Fitting a nanobody to a mixed-charge patch on a saccharopine dehydrogenase domain

Some protein surfaces offer a binder one obvious greasy pocket. This one does not. The target is the saccharopine dehydrogenase NADP-binding domain-containing protein from Gammaproteobacteria, and the patch in question mixes basic and acidic side chains, small nonpolar residues and stretches of exposed backbone. A binder must match charges without placing like against like, satisfy the backbone's polar groups, and still bury some nonpolar surface. The binder here is a nanobody, changed by one or two edits at a time.

Every structure and every verdict below comes from computation; nothing here has been measured at the bench.

Target sequence: MSRRIIFIGAAGEMCRLAIERFAKAKGDWELVLCDIRPELLSNLVENLPQGLATTQHLDLYDKQKLQAVVNGADLVVLGAGPYIRTSAPVIEACLEAKVPYLDF
Starting nanobody: QVQLVESGGGLVQAGGSLRLSCAASGITSSIRSVGWYRQAPGKERELVAGININRDGTYYADSVKGRFTISRDNAKNTVYLQMNSLKPEDTAVYYCAADVRGPEILGYWGQGTQVTVSS

In silico complex, binder last:
Amino acid sequence: MSRRIIFIGAAGEMCRLAIERFAKAKGDWELVLCDIRPELLSNLVENLPQGLATTQHLDLYDKQKLQAVVNGADLVVLGAGPYIRTSAPVIEACLEAKVPYLDF
Amino acid sequence: QVQLVESGGGLVQAGGSLRLSCAASGITSSIRSVGWYRQAPGKERELVAGININRDGTYYADSVKGRFTISRDNAKNTVYLQMNSLKPEDTAVYYCAADVRGPEILGYWGQGTQVTVSS
């Protein structure tokens, strides 16, 4: 089964750089690109190989939707700042689902 | 493609128990996780519990922690929700939803099963 990587704040510069690295790498990836700005997500996906990524409109303070996105994932990457405010809800969701967490 | 069928709902007195079942069919090897959602009249659908299929991990909403237990039987492609110490506030239609490999998280939903808890 492919590895699912969730990017929260995917349209941000640090996430975009990481996503480009996955697009060039040899691997069986399924990327889920989450951001509150859906048009930026559409632009980002258009520049990626077909089938590599899907998008989710996500406000990370929506605990229900955040948990639904995190459940079943293999890795969560947080790129939405400011991290002092944004990291806690994402870390909590990852701890519940036993999903590895990474930020910048 | 995946089909989900819920069963086990019904009428129960407060303090009682029910076990819901979510039977999956079709390309079940694509299922990454299953979630139980509920919707009471006039309220938005809420995630109650979730379970990962091919790795460890469960989730419970604060309102059900310690009372509800989610489990799976991979041989039967079935996920269960054991609901103990039921309260009238648990009255809702309960749906299971599956997250599969593909374009949409929670792309597959069952038709729902009614749980009614009388006081």

Residues are numbered sequentially along each chain, so nanobody positions may differ from standard antibody schemes. In the starting model, the binder's Arg32, in CDR1, forms salt bridges with the target's Glu30 and Asp74. Arg55, in CDR2, also reaches Asp74, while Ile105, in CDR3, rests against Val32 and Val69. This design is the first lead. Each variant is built on the current lead and replaces it only if it is predicted to be better.

1. Problem: Tell me whether R32D/Y59F affects how the binder binds the target. Solution: It seems to: predicted binding weakens greatly, and the starting design stays the lead. Arg32 had paired with the target's Glu30 and Asp74, and Tyr59, in CDR2, had touched Gln67 and Glu96. The variant's placement is too uncertain to read new contacts from. An acid at position 32 would probably repel the two target acids that Arg32 held, but the edits were made together, so their effects can't be separated here.

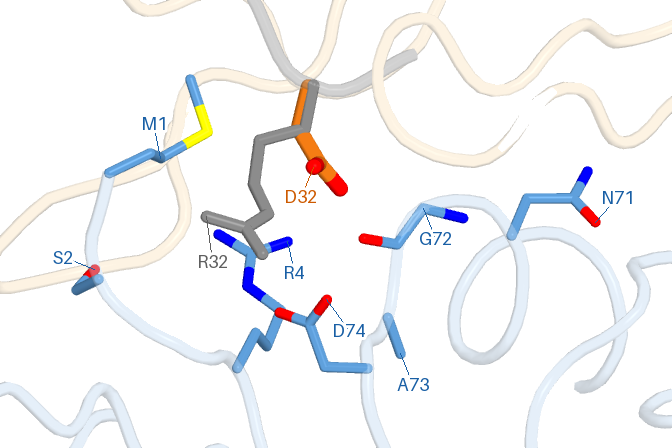
Binder edit R32D, with the old side chain in gray, the new one in orange and target residues Met1, Ser2, Arg4, Asn71, Gly72, Ala73 and Asp74 in blue; the variant is laid onto the earlier design's pose. Throughout, dashed lines are the polar contacts of just the one model drawn; some don't hold up in repeat predictions, and the text doesn't count them.

2. Problem: Does N52H weaken binding? Solution: Yes, by a large margin in the prediction, so the lead is unchanged. Asn52 sits in CDR2, where its side chain hydrogen-bonded to the target backbone at Gly72 and Ala97. Histidine can also hydrogen-bond, but its ring is bulkier, and perhaps this version of the loop has no room for it. The model gives no dependable position for His52, so that remains a guess.

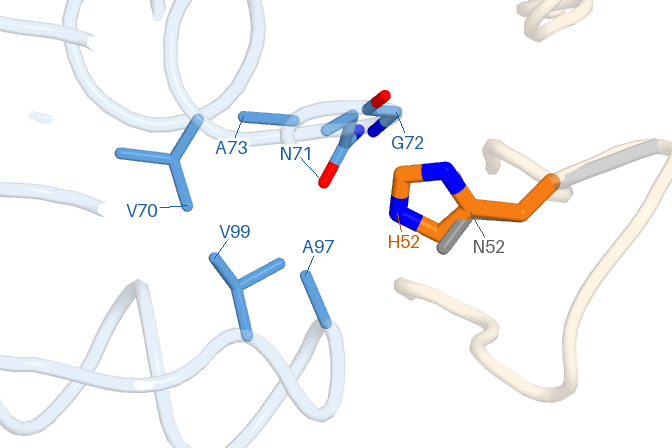
Binder edit N52H, shown with target residues Val70, Asn71, Gly72, Ala73, Ala97 and Val99, the variant laid onto the earlier design's pose.

3. Problem: Does G57D leave the binder better or worse than the current lead? Solution: Much worse, according to the prediction, and the starting design remains the lead. Gly57, in CDR2, made only slight contact with the target's Ala97 and Lys98. An acid near Lys98 might look attractive on charge alone, yet the variant can't be placed with confidence. The contacts don't explain the result.

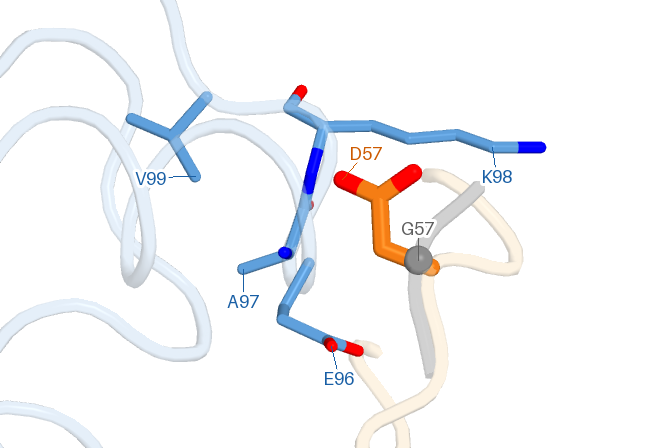
Binder edit G57D beside target residues Glu96, Ala97, Lys98 and Val99, the variant laid onto the earlier design's pose.

4. Problem: Is the Y59E/I105Y variant predicted to improve on the current lead? Solution: No, it is a large step backward, and the lead stays put. Tyr59 had lain against the target's Gln67 and Glu96, and Ile105 against Val32 and Val69. Neither replacement has a trustworthy modelled position. Glutamate at 59 would probably be repelled by Glu96, but the change at 105 could matter just as much, and this variant can't divide the blame.

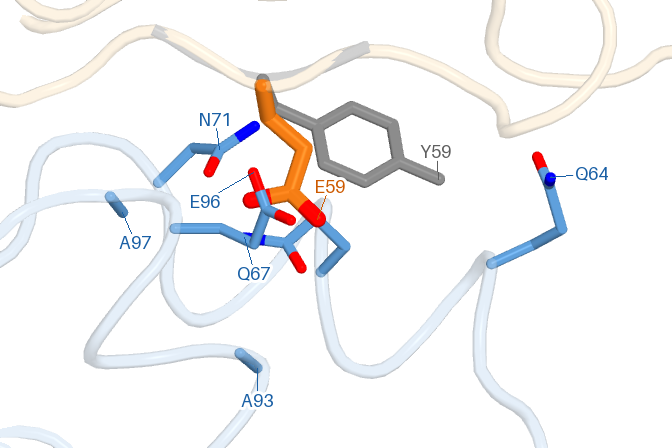
Binder edit Y59E near target residues Gln64, Gln67, Asn71, Ala93, Glu96 and Ala97, the variant laid onto the earlier design's pose.

5. Problem: Tell me whether D99N affects how the binder binds the target. Solution: It seems to: predicted binding improves, and D99N becomes the current lead. Asp99, in CDR3, formed a salt bridge with the target's Arg4. Asn99 gives up that charge pairing but hydrogen-bonds to Arg4 and to the backbone of Asn71. Nearby, Ser33 gains a hydrogen bond to the Asn71 backbone and Arg32 touches Gly72, while the binder's Lys65 loses its salt bridge with Glu96. A likely reason is that a neutral amide can serve both a charged side chain and a polar backbone.

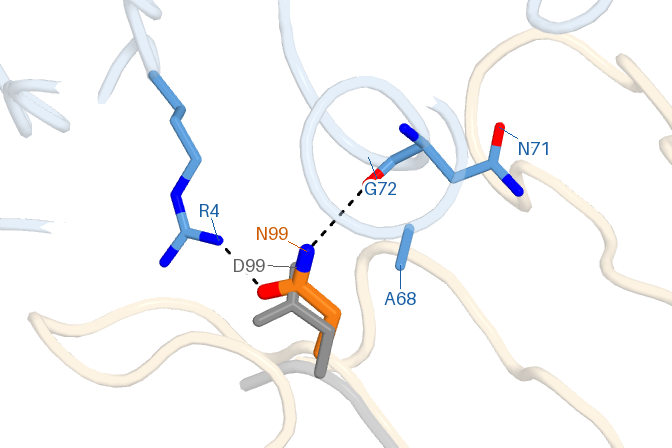
Binder edit D99N with target residues Arg4, Ala68, Asn71 and Gly72.

6. Problem: Does Y59F weaken binding? Solution: No, predicted binding looks about the same, and the D99N design stays the lead. Phe59 keeps Tyr59's contact with the target's Gln67. Elsewhere the model trades one interaction for another: Arg101 gains a salt bridge with Asp28, and Asn52 loses its hydrogen bond to the Gly72 backbone. The hydroxyl that was removed made no listed hydrogen bond to the target, so the aromatic ring is probably what counts.

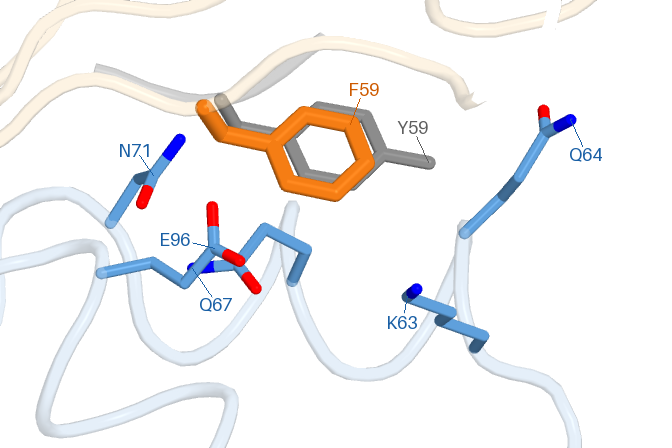
Binder edit Y59F with target residues Lys63, Gln64, Gln67, Asn71 and Glu96.

7. Problem: On the new lead, does G57D leave the binder better or worse? Solution: Much worse, by prediction, so the lead holds. Gly57 now lies close to the target's Glu96, Ala97 and Lys98, though its contacts are still slight. As before, Asp57 has no reliable modelled position. Repulsion from Glu96 may contribute, but Lys98 should pull the other way, so the cause stays open.

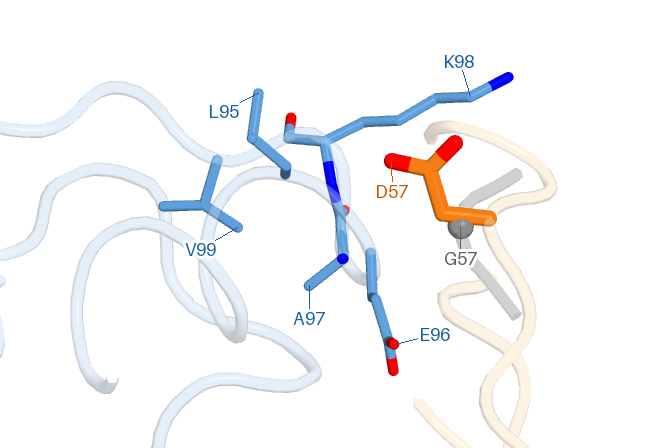
Binder edit G57D beside target residues Leu95, Glu96, Ala97, Lys98 and Val99, the variant laid onto the earlier design's pose.

8. Problem: Would the G57D/Y59F variant be an improvement on the current lead? Solution: No, the prediction is again far worse, and the lead is kept. Phe59 was roughly neutral alone on this same lead, and G57D alone was strongly unfavorable. The pair therefore behaves like G57D, with no sign that Phe59 offsets the damage. Neither new side chain is placed confidently, so there are no new contacts to explain why.

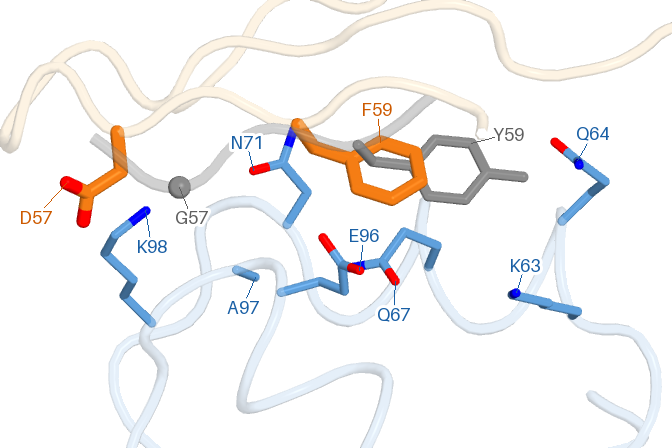
Binder edits Y59F and G57D with target residues Lys63, Gln64, Gln67, Asn71, Glu96, Ala97 and Lys98.

9. Problem: Tell me whether D56T/I105L affects how the binder binds the target. Solution: It seems to: predicted binding weakens, and the lead is unchanged. Leu105 actually touches more of the target, reaching Val32, Gln56 and Val69 where Ile105 met only Val32. Thr56, in CDR2, stays at the fringe near Ala97 and Lys98. Meanwhile Arg32 and Ser33 lose hydrogen bonds to the backbone of Gly72 and Asn71, and Arg55 loses contact with Lys98. Those losses may outweigh the extra nonpolar contact, though the two edits remain entangled.

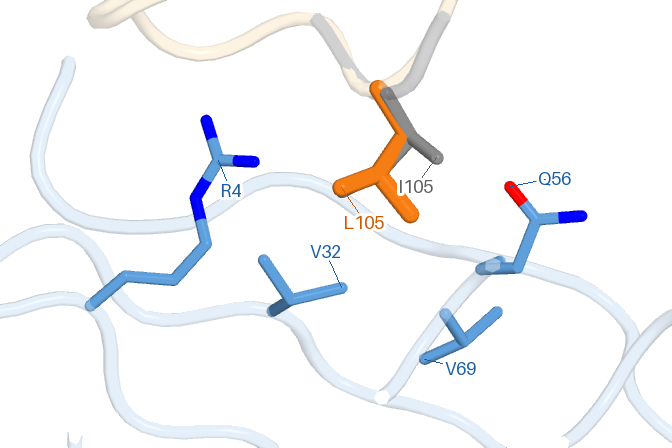
Binder edit I105L with target residues Arg4, Val32, Gln56 and Val69.

10. Problem: Does R55Y/R101K weaken binding? Solution: Yes, it is predicted to, and the lead remains in place. Arg55 had a salt bridge with the target's Asp74 and touched Lys98, Val99 and Pro100. Tyr55 keeps only Asp74, through a hydrogen bond and direct contact. Lys101, in CDR3, makes slight contacts much as Arg101 did. Losing the positive charge opposite Asp74 is a plausible cost, but the variant doesn't isolate it from the second edit.

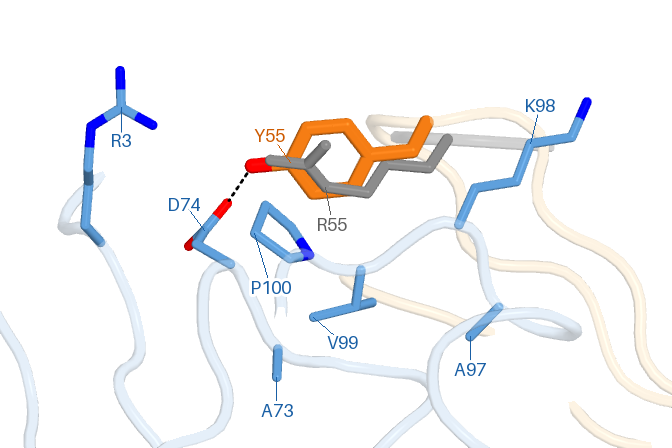
Binder edit R55Y with target residues Arg3, Ala73, Asp74, Lys98, Val99 and Pro100.

11. Problem: Does R32K leave the binder better or worse than the current lead? Solution: Worse, the model predicts, so Arg32 stays. Lys32 keeps the salt bridge with the target's Asp74 and a hydrogen bond to the Ser2 backbone, but loses the salt bridge with Glu30 and the hydrogen bond to the Gly72 backbone. Arg101 picks up new contacts with Ser2, Asp28 and Glu30, evidently without making up the difference. Lysine has the same charge but fewer hydrogen-bonding groups, which probably explains the shortfall.

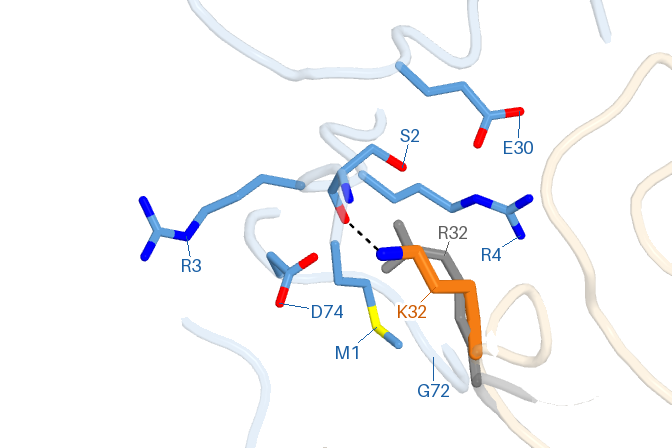
Binder edit R32K with target residues Met1, Ser2, Arg3, Arg4, Glu30, Gly72 and Asp74.

12. Problem: Is the Y59D variant predicted to improve on the current lead? Solution: No, it is a large step backward, and the lead stands. Tyr59 had rested against the target's Gln67. Aspartate removes the aromatic surface and adds a negative charge for which Gln67 offers no opposite charge. That is a reasonable inference rather than something the model shows, because Asp59 can't be positioned reliably.

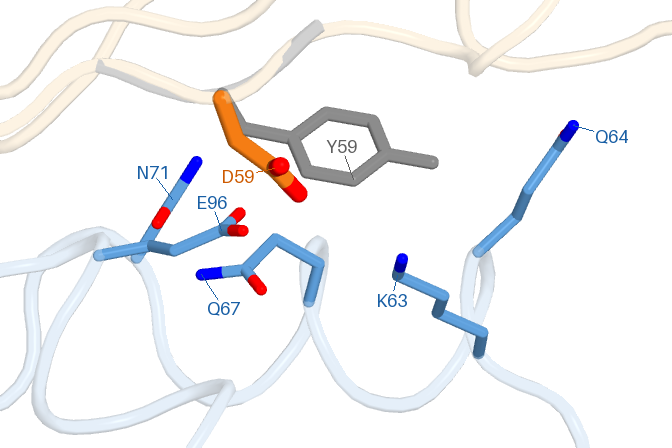
Binder edit Y59D with target residues Lys63, Gln64, Gln67, Asn71 and Glu96, the variant laid onto the earlier design's pose.

13. Problem: Tell me whether G57D/G107P affects how the binder binds the target. Solution: It seems to: predicted binding improves, and this pair becomes the current lead. Asp57 makes only slight contact with the target's Lys98, while Pro107, in CDR3, meets Ala68, which Gly107 did not. Tyr37 gains a hydrogen bond to Asn71 and Tyr59 reaches Ala97, though Arg32 and Ser33 each lose a hydrogen bond. G57D alone on the same lead was far worse, so adding G107P makes the difference here. Proline's rigidity and nonpolar surface may help, but G107P has not been tried alone.

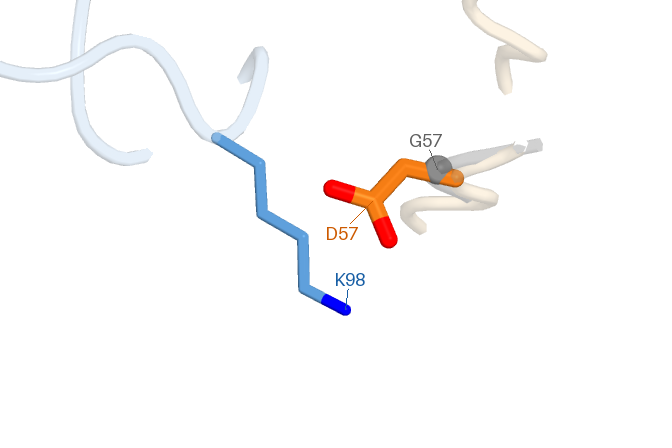
Binder edit G57D with target residue Lys98, the old binder laid onto the new pose.

14. Problem: Does Y59F weaken binding on this lead? Solution: No, the prediction is about equal, so Tyr59 is retained. Tyr59 now touches the target's Ala97 and Lys98, and Phe59 touches both as well as Glu96. The ring again seems to do the work, with the hydroxyl adding little.

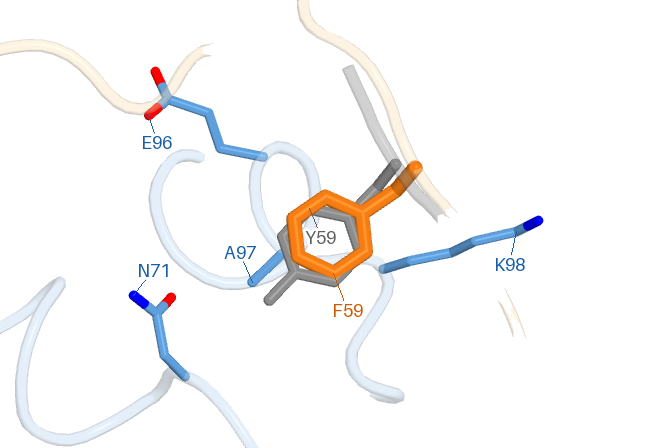
Binder edit Y59F with target residues Asn71, Glu96, Ala97 and Lys98.

15. Problem: Does L106S leave the binder better or worse than the current lead? Solution: Much worse, in the prediction, and the lead is unchanged. Leu106, in CDR3, lay against Gln56 and Lys65 of the target. Serine is smaller and polar, so it probably can't replace that nonpolar bulk. Its modelled position is too uncertain to show what else changes.

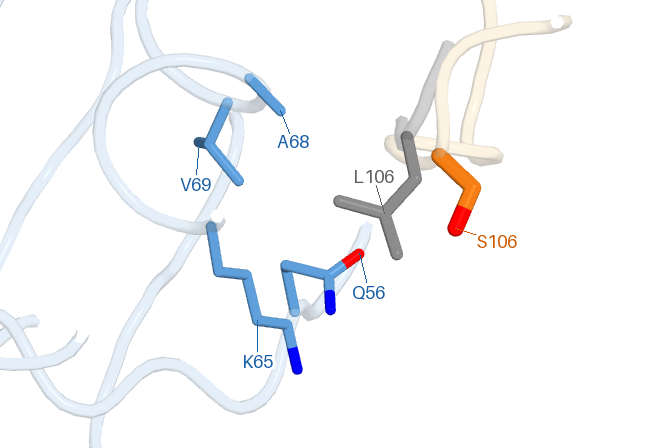
Binder edit L106S with target residues Gln56, Lys65, Ala68 and Val69, the variant laid onto the earlier design's pose.

16. Problem: Would the N52H/Y59F variant be an improvement on the current lead? Solution: Yes, it is predicted to be better, and it becomes the lead. Asn52 had only grazed the target's Gly72 and Ala73, whereas the His52 side chain hydrogen-bonds to the backbone of Ala97 and Lys98. Phe59 touches Glu96, Ala97 and Lys98. Since Y59F alone was neutral on this same lead, the gain probably depends on His52, whose new hydrogen bonds offer a sensible reason. Leu47 also reaches Ala97, while Thr58 loses a backbone hydrogen bond to Lys98.

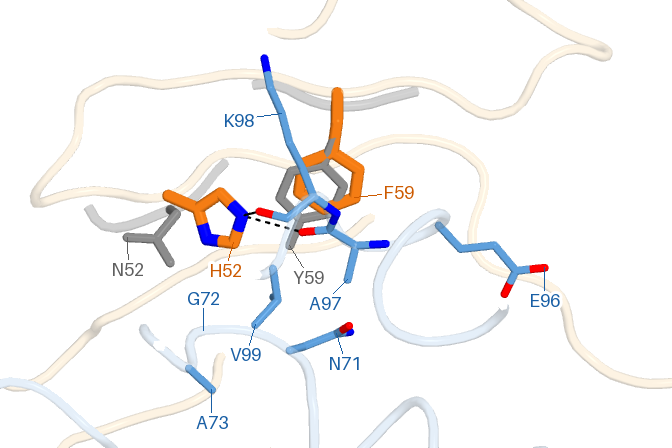
Binder edits Y59F and N52H with target residues Asn71, Gly72, Ala73, Glu96, Ala97, Lys98 and Val99.

This last variant is the overall best. It carries N52H, G57D, Y59F, D99N and G107P, and is predicted to be far better than the starting design, with moderate confidence in its modelled interface.

Final nanobody: QVQLVESGGGLVQAGGSLRLSCAASGITSSIRSVGWYRQAPGKERELVAGIHINRDDTFYADSVKGRFTISRDNAKNTVYLQMNSLKPEDTAVYYCAANVRGPEILPYWGQGTQVTVSS

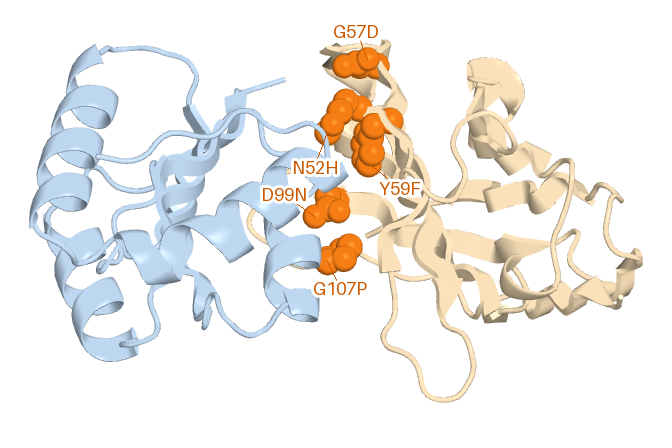
The whole final complex, with the target in pale blue, the binder in pale orange and the side chains that differ from the start as orange spheres.

What does this target want from a binder? The predictions favor arginine at position 32, where it can address Glu30, Asp74 and nearby backbone together; lysine was weaker, and aspartate failed in a paired variant. Arginine at 55 also looks worth keeping for Asp74, though its replacement was tested only alongside another edit.

At 99, a neutral asparagine is favored over aspartate. At 59, the site wants an aromatic ring: phenylalanine and tyrosine are nearly interchangeable, aspartate is strongly disfavored, and glutamate failed alongside another edit. Leucine at 106 supplies nonpolar bulk that serine does not. Isoleucine at 105 is the safer choice, although both alternatives were tried only in pairs.

Two positions depend on context. Histidine at 52 was poor in the starting design but favorable in the later one, where it reaches the backbone of Ala97 and Lys98. Aspartate at 57 was tolerated only with proline at 107, and in the final model it forms a salt bridge with Lys98. The predictions therefore favor retesting a failed edit once its surroundings change, and avoiding acids near Glu96 unless the rest of the loop supports them.